Student: The target is a sugar kinase from Salmonella enterica: MPYARRLAFVKENGGTISFDPNIRKEMLKIREMSQAFEYILDYTDFFLPSDGELDYFGLSKSRDEEKIVARLHKRGIAHVIIKRGARGASYYSKDEQHHVAGYPVKVVDPTGAGDCFGATFVSLFLAGYSVPDALAHANAAGSLAISARGPMEGTSTLAQIKELMRQQN

The starting minibinder is: MNNLEPFSKEKQEELRKKQEELKQKMKDKGIELNFSIFIFWPGGKLIFHFDGKKGEVEVPPDVEGKDEIFEVSEFLLDLFIDFLN

A model of the two together, with the target as the first chain:
């Protein structure tokens, strides 16, 4: 009840909400956690699930990714980014679809890779980068994060991201 | 917790208490949370990151709207605390 205005206030003041779930099966057993996530989804601008998590958000029992994405758009989520690990990532909005391949990197510590991906994509998108460019940079940033130790050690500069992209081409 | 420095000492302590309450409720129910919420404001961002064992809030120094960011931080913690009983 008192929660309805807090996230609305963020959006009314020019804020952008990005939600990167990391659902485990045990969270589906806790009804109250599902309700909290459903509330957050109602205010989400950027939703960044892994492709193994789409089934868990209760929108459809269908494994048809395009149908699930369409339901997320009808819910008001304008930007859906599906993280595919080594297979890269896919972006969906009502107007655009873009896909990038993964980067072959040595895995050292996967902690924080999703956070690096999400923070990079949304930051560059809001800075005016095209979706293909923001997606490619975010994919490289996530790849650099898993090749480093610890979540904060994996934070990459734009120069490091561009170098990885150059080496793979 | 280390990323609460933009808030006053009183506000930091309030958020730390809520973070510990949430951590204890998760432990009592045998769950681990792993999710991130990013909120981007003009002049900064807010990160809520739960890694299954602790929740962390990261706020850039000198961020605009510190009172609003505190209220959103408090709200997100209260949301999960209330839904866990």
């Amino acid at each position: 009840m008192p929660y309805a205005r807090r996230l609305a206030f963020v959006k009314e003041n020019g804020g952008t909400i990005s939600f990167d779930p990391n659902i485990r099966k045990e969270m589906l057993k806790i009804r109250e956690m599902s309700q909290a996530f459903e509330y957050i989804l109602d205010y989400t601008d950027f939703f960044l699930p892994s492709d193994g998590e789409l089934d868990y958000f209760g929108l459809s029992k269908s494994r048809d990714e395009e149908k699930i994405v369409a339901r997320l758009h009808k819910r008001g989520i304008a930007h859906v980014i599906i993280k595919r690990g080594a297979r890269g990532a896919s972006y969906y909005s009502k107007d655009e679809q873009h896909h990038v391949a993964g980067y072959p990197v040595k895995v050292v510590d996967p902690t924080g890779a999703g956070d690096c991906f999400g923070a990079t994509f949304v930051s560059l998108f809001l800075a005016g980068y095209s979706v293909p460019d923001a997606l490619a940079h975010a994919n490289a940033a996530g790849s650099l994060a898993i090749s480093a130790r610890g979540p904060m050690e994996g934070t990459s500069t734009l120069a490091q991201i561009k170098e990885l992209m150059r080496q793979q081409n | 917790m280390n990323n609460l420095e933009p808030f006053s000492k009183e506000k930091q302590e309030e958020l730390r208490k809520k973070q510990e309450e949430l951590k204890q409720k998760m432990k009592d129910k045998g769950i681990e949370l792993n999710f991130s919420i990013f909120i981007f404001w003009p002049g900064g961002k807010l990160i809520f990151h739960f890694d299954g064992k602790k929740g962390e809030v990261e706020v850039p120094p000198d961020v605009e709207g510190k009172d609003e960011i505190f209220e959103v931080s408090e709200f997100l913690l209260d949301l999960f605390i209330d839904f866990l009983n």

Tutor: Every structure and binding effect we discuss is predicted by computation, not measured.

Student: The first candidate is Asp82Asn/Phe83Ala, in the binder's second helix. Asp82 grazes target Tyr3, and Phe83 lies against target Glu32, Gln35 and Ala36. Does the pair enhance affinity, reduce it or leave it alone?

Tutor: It enhances predicted affinity and becomes the template, the design that further mutations build on. Asn82 has no steady contact, while Ala83 meets target Glu32 and Met33. A smaller side chain may let the helix settle, but removing the charge could matter too.

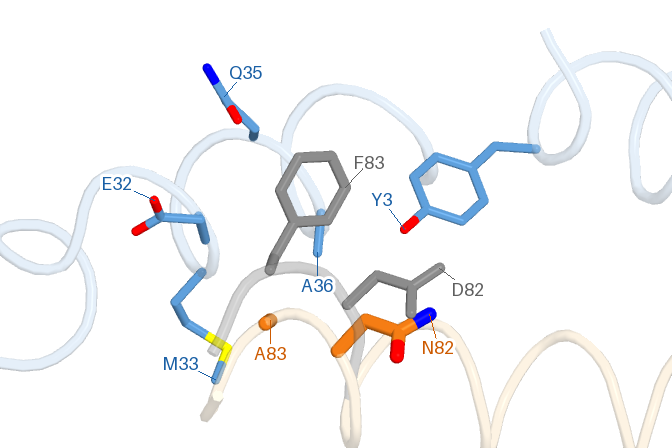
Asp82Asn/Phe83Ala near target Tyr3, Glu32, Met33, Gln35 and Ala36, with old side chains gray, new ones orange and target residues blue. Throughout, dashed lines are the polar contacts of just the one model drawn; only those that persist from model to model count as bonds in the text.

Student: Binder Trp41, on the first strand, rests on target Phe9 and Val10, and Leu79, in the second helix, on target Ala36 and Ile40. Is binding better after Trp41Arg/Leu79Phe?

Tutor: No, it is predicted to be worse. Arg41 only brushes target Gly14 and Gly15, and Phe79 touches target Tyr3, Ala36 and Tyr39. Trading a ring on a nonpolar patch for a charge is a plausible cause, though neither mutation is isolated.

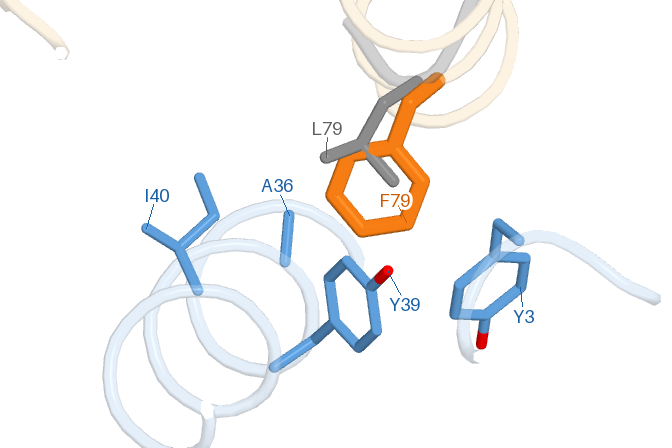
Leu79Phe beside target Tyr3, Ala36, Tyr39 and Ile40.

Student: Phe80, in the same binder helix, contacts target Met33, Phe37 and Ile40. True or false: Phe80Pro changes binding very little.

Tutor: False; modelled binding deteriorates sharply, and no reliable bound arrangement emerges. Proline removes a large hydrophobic anchor and cannot donate the backbone hydrogen bond a helix needs, so both packing and fold probably suffer.

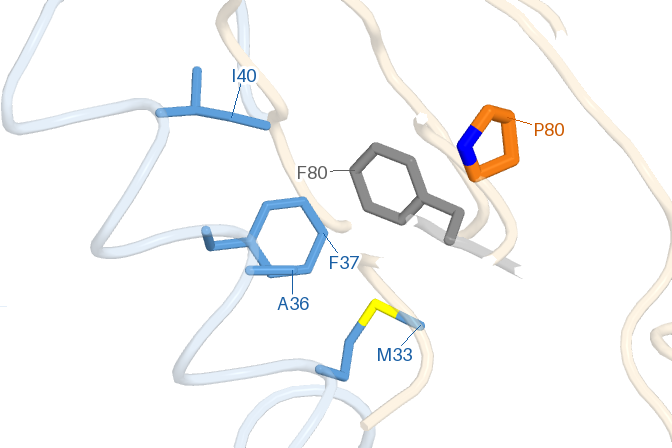
Phe80Pro, overlaid on the earlier design's pose, with target Met33, Ala36, Phe37 and Ile40.

Student: Binder loop residue Phe35 nestles against target Phe19, Pro21 and Phe37. Does Phe35Lys make a stronger binder, a weaker one, or no difference?

Tutor: A weaker one, by prediction. Lys35 hydrogen-bonds to the target backbone at Pro21 and Asn22 and touches Pro21, Ile23 and Phe37, but leaves Phe19. The new bonds apparently cannot repay the loss of a ring in oily surroundings.

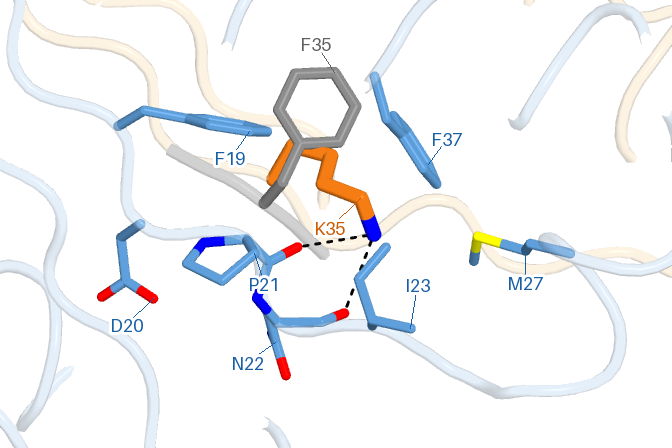
Phe35Lys among target Phe19, Pro21, Asn22, Ile23 and Phe37.

Student: Binder strand residue Phe40 pairs its backbone with target Thr16 and leans on target Val122 and Leu126. Does Phe40Tyr disrupt association?

Tutor: No, computed association is essentially unaffected, so the template stays. Tyrosine keeps those contacts, and its hydroxyl seems to add nothing useful.

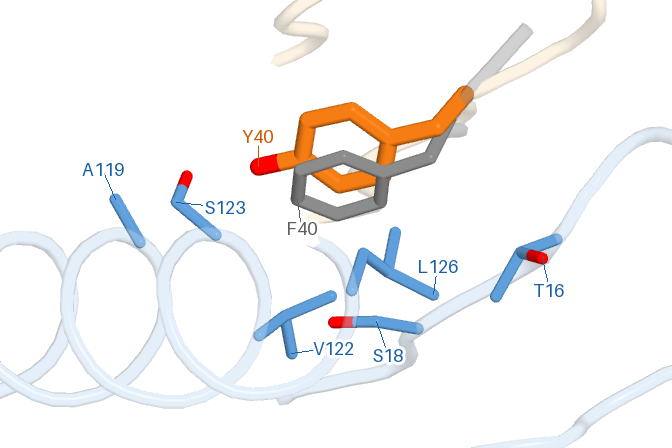
Phe40Tyr with target Thr16, Val122 and Leu126.

Student: Binder loop residue Pro42 skims target Asn13 and Gly14, and Leu79 sits on target Ala36 and Ile40. How would you classify Pro42Lys/Leu79Ile?

Tutor: As neutral for predicted affinity. Lys42 finds no lasting partner, and Ile79 touches target Ala36 and Tyr39. Binder Glu32 gains a salt bridge to target Arg24, without evident benefit. Isoleucine probably suffices because it matches leucine in size and hydrophobicity.

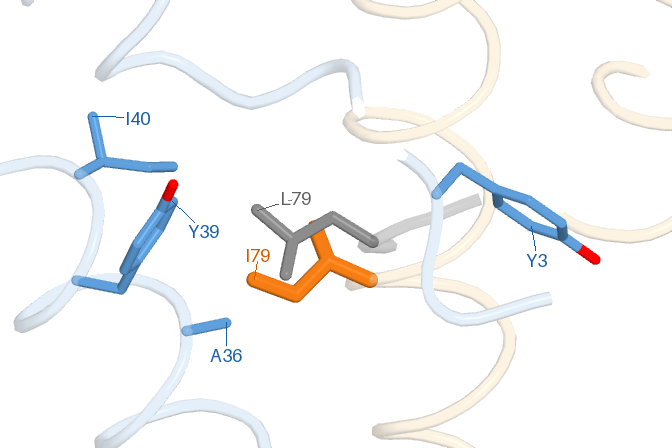
Leu79Ile beside target Tyr3, Ala36, Tyr39 and Ile40.

Student: Binder strand residue Phe38 pairs with the backbone of target Ser18 and covers Ser18, Asp115, Gly118 and Ala119. Does Phe38Gln improve binding?

Tutor: It doesn't; the prediction is about unchanged. Gln38 retains the strand pairing, touches target Ala119 and hydrogen-bonds to its backbone. This partly polar site seems to accept a hydrogen bond in place of ring packing.

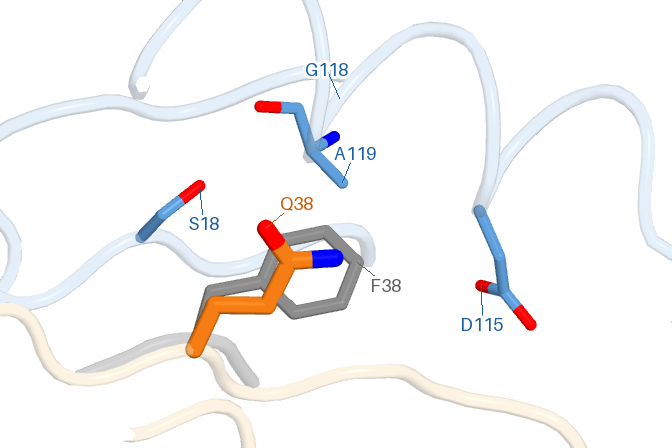
Phe38Gln with target Ser18, Asp115, Gly118 and Ala119.

Student: Lys45, on the binder's second strand, just reaches target Ser123, while Leu79 contacts target Ala36 and Ile40. Is it true that Lys45Tyr/Leu79Pro makes little difference?

Tutor: No, expected binding deteriorates. Tyr45 makes no steady contact, and Pro79 touches target Tyr3 and Ala36. The tolerated Ile79 also left target Ile40, so I suspect proline strains the helix instead, though Tyr45 may contribute.

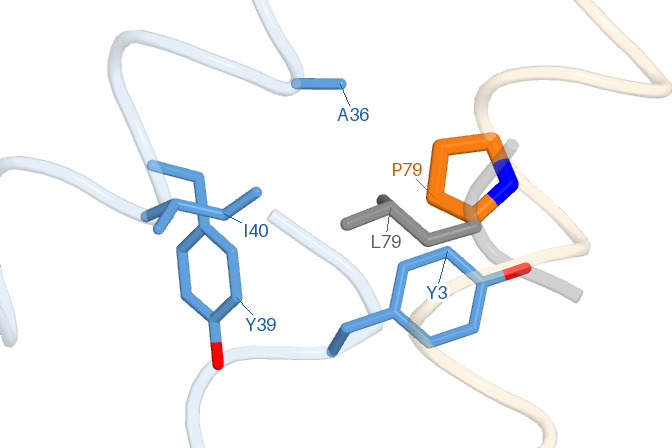
Leu79Pro near target Tyr3, Ala36, Tyr39 and Ile40.

Student: Binder Ala83 touches target Glu32 and Met33. Where does Ala83Val fall: stronger, weaker or no change?

Tutor: No appreciable change is predicted. Valine meets the same residues, while binder Leu79 loses target Ile40 and binder Leu84 loses target Met33. The extra bulk apparently buys nothing.

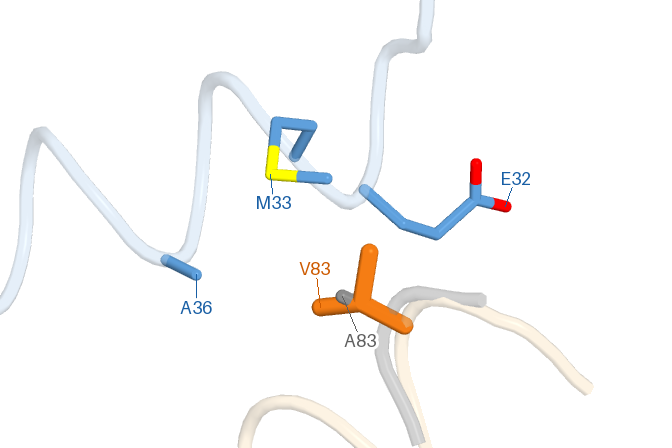
Ala83Val against target Glu32, Met33 and Ala36.

Student: Binder strand residue Ile39 touches target Val10, and Phe40 pairs with target Thr16 while covering Val122 and Leu126. Does Ile39Val/Phe40Ser disrupt association?

Tutor: No, it is about the same in the model. Val39 still reaches target Val10, and Ser40 keeps the backbone bond but gives up the packing. With tyrosine also tolerated, position 40 seems to depend more on its backbone than its side chain.

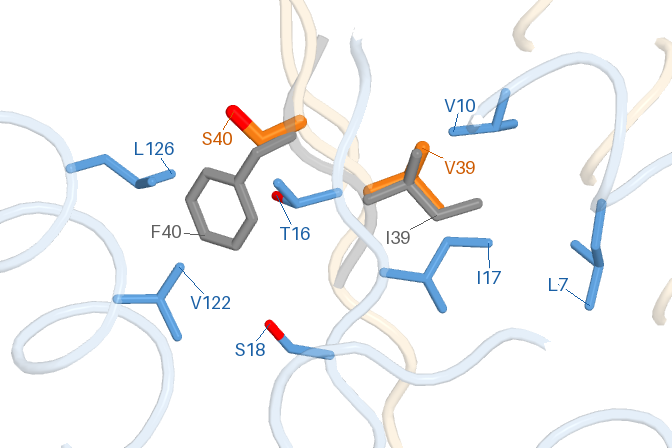
Ile39Val/Phe40Ser with target Val10, Thr16, Val122 and Leu126.

Student: Gln24, in the binder's first helix, has no steady target contact, and Ala83 meets target Glu32 and Met33. Is Gln24Lys/Ala83Gly affinity-enhancing, affinity-reducing or neutral?

Tutor: Affinity-enhancing, as computed, and it becomes the template. Lys24 has no steady contact either, and Gly83 only grazes target Glu32 and Gln35. Binder Lys25 gains a salt bridge to target Glu32, and binder Met26 and Lys29 reach target Met33 and Ile30, while binder Phe35 loses some packing. The binder may be reseating, but neither mutation can take sole credit.

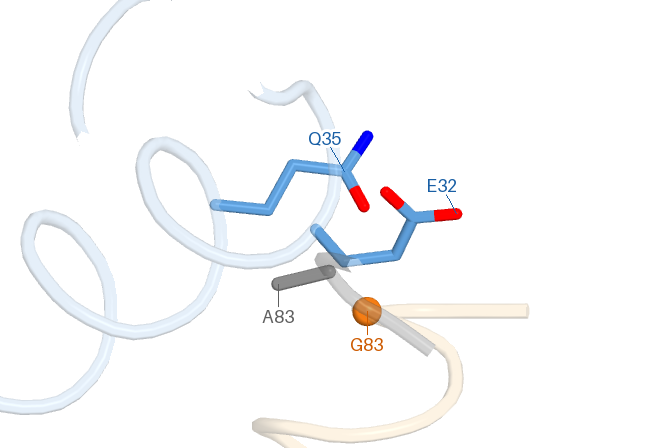
Ala83Gly near target Glu32 and Gln35, with the old binder overlaid on the new pose.

Student: Binder strand residue Ser36 pairs with the backbone of target Asp20 and hydrogen-bonds to target Asp115. Asn85, at the binder's tip, has no steady partner. Is binding better with Ser36His/Asn85Tyr?

Tutor: No, the prediction is worse. His36 keeps both bonds and adds packing on target Asp115, and Tyr85 brushes target Met1 and Arg31. These contacts don't explain the decline.

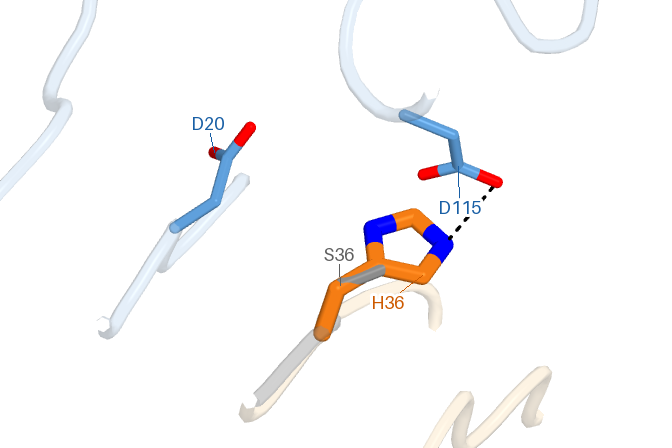
Ser36His with target Asp20 and Asp115.

Student: Binder loop residue Asn34 lies against target Asn22, backbone bonded to backbone. True or false: Asn34Ala hardly alters binding.

Tutor: False; predicted binding deteriorates greatly. Ala34 keeps a backbone hydrogen bond to target Asn22 but no longer packs against it. Asparagine may also shape the loop leading into the strand, since it adopts turn conformations more readily than alanine.

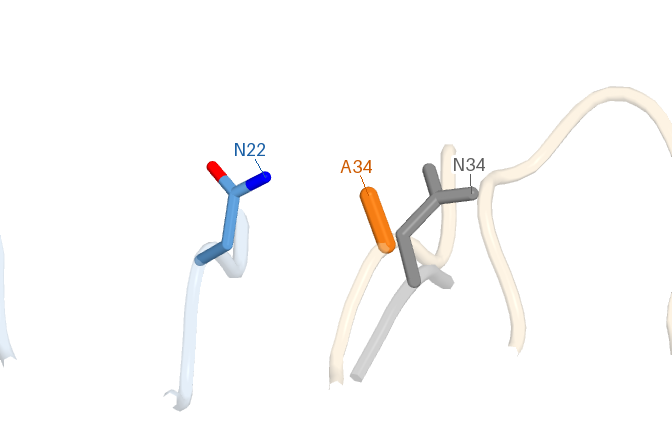
Asn34Ala beside target Asn22.

Student: Lys29, in the binder's first helix, touches target Ile30, and Phe80 contacts target Met33, Ala36 and Ile40. Is Lys29Arg/Phe80Asp stronger, weaker or unchanged?

Tutor: Far weaker, by prediction, with no trustworthy docked structure. Arginine is a conservative swap, whereas aspartate would put a charge in a hydrophobic pocket. Given the result with proline, losing Phe80 is the likelier cause.

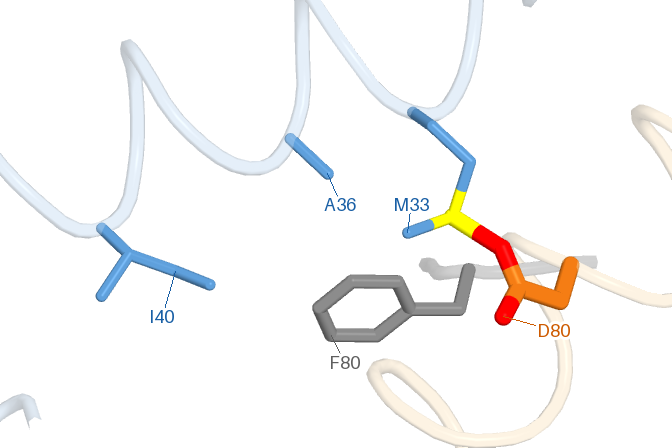
Phe80Asp with target Met33, Ala36 and Ile40.

Student: Binder Asn85 makes no lasting contact with the target. Does Asn85Glu disrupt association?

Tutor: Yes, modelled association is severely disrupted. Glu85 has no steady partner either, yet the binder shifts, and its Lys25, Met26 and Lys29 lose their target contacts. Added negative charge might be responsible, but local contacts offer no explanation.

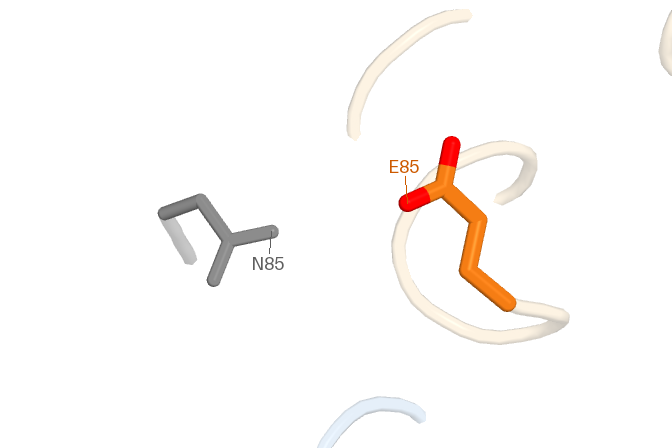
Asn85Glu, with the old binder overlaid on the new pose and no target residue near enough to draw.

Student: Phe48, on the binder's second strand, has no steady target contact. How do you classify Phe48Leu?

Tutor: As strongly affinity-enhancing in the prediction, so it becomes the template. Leu48 also stays off the target, but binder Phe35 regains target Pro21 and Phe37, and binder Phe38 gains target Ala119. Repacking within the binder may seat its first strand better. The contacts of binder Lys25, Met26 and Lys29 vanish here too, so they appear dispensable.

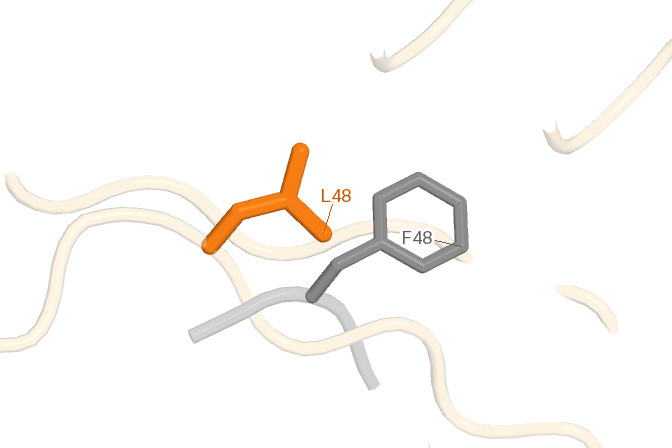
Phe48Leu, with the old binder overlaid on the new pose and no target residue within drawing range.

Student: Glu68, in the binder's second helix, rests against target Phe9. Is binding better after Glu68Val?

Tutor: No, it is expected to be much worse. Val68 still touches target Phe9, but binder Gly44 and Gly83 lose backbone hydrogen bonds to target Ser123 and Met33. Valine suits helices less well than glutamate, so the effect may travel through the fold.

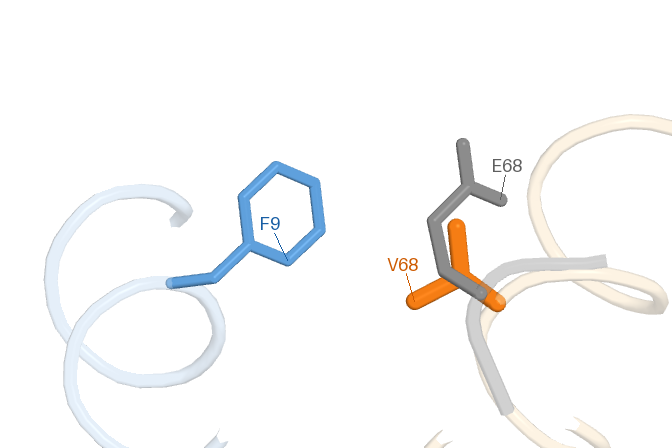
Glu68Val against target Phe9.

Student: Gln19, in the binder's first helix, has no steady partner, and binder Asn82 grazes target Tyr3 and Glu32. True or false: Gln19Met/Asn82Asp changes binding very little.

Tutor: False; computed binding falls steeply. Met19 stays off the target, and Asp82 hydrogen-bonds to target Tyr3, while binder Phe35 loses target Phe19 and Phe37. Repulsion from target Glu32 would fit the earlier gain with Asn82, but position 82 never changes alone.

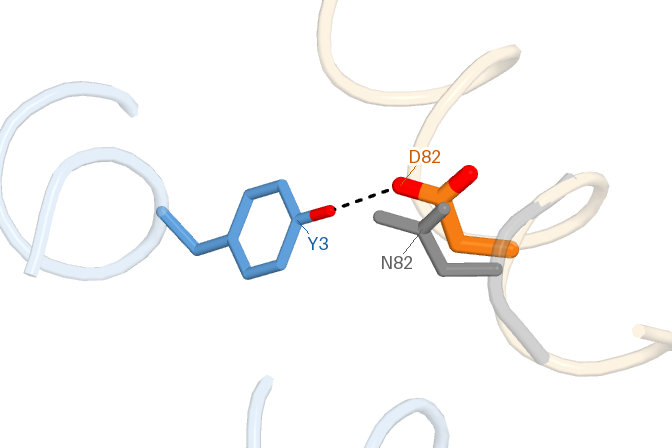
Asn82Asp beside target Tyr3.

Student: Which design comes out best overall?

Tutor: The one carrying Gln24Lys/Phe48Leu/Asp82Asn/Phe83Gly. It is predicted to bind far better than the start, with a confidently modelled interface: MNNLEPFSKEKQEELRKKQEELKKKMKDKGIELNFSIFIFWPGGKLILHFDGKKGEVEVPPDVEGKDEIFEVSEFLLDLFINGLN

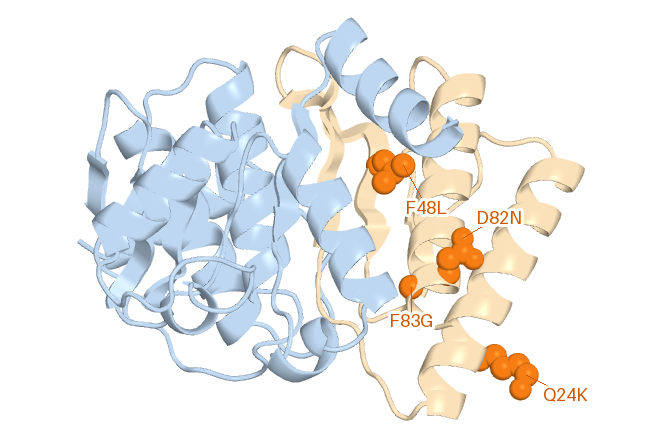
The whole final complex, with the target pale blue, the binder pale orange and side chains differing from the start as orange spheres.

Student: So what does this target want from a binder?

Tutor: The predictions favor a strand whose backbone, at binder positions 36, 38 and 40, pairs with target Asp20, Ser18 and Thr16. Side chains at 38 and 40 have some latitude. Just before the strand, they favor Asn34 against target Asn22 and an aromatic ring at 35 against target Phe19, Pro21 and Phe37. Just after it, Trp41 looks worth keeping.

They also favor a helix laying hydrophobic side chains on the target's helices: Phe80 above all, near target Met33, Ala36 and Phe37, with leucine or isoleucine at 79. Binder Phe75 and Leu84 join that surface but are untested. The best design keeps Glu68, has a neutral 82 and a small 83, and benefits from Leu48 away from the interface.

By these predictions, avoid proline in that helix, valine at 68, charges at 35 or 80, glutamate at 85 and probably aspartate at 82. An extra hydrogen bond or salt bridge is no guarantee of a better predicted binder.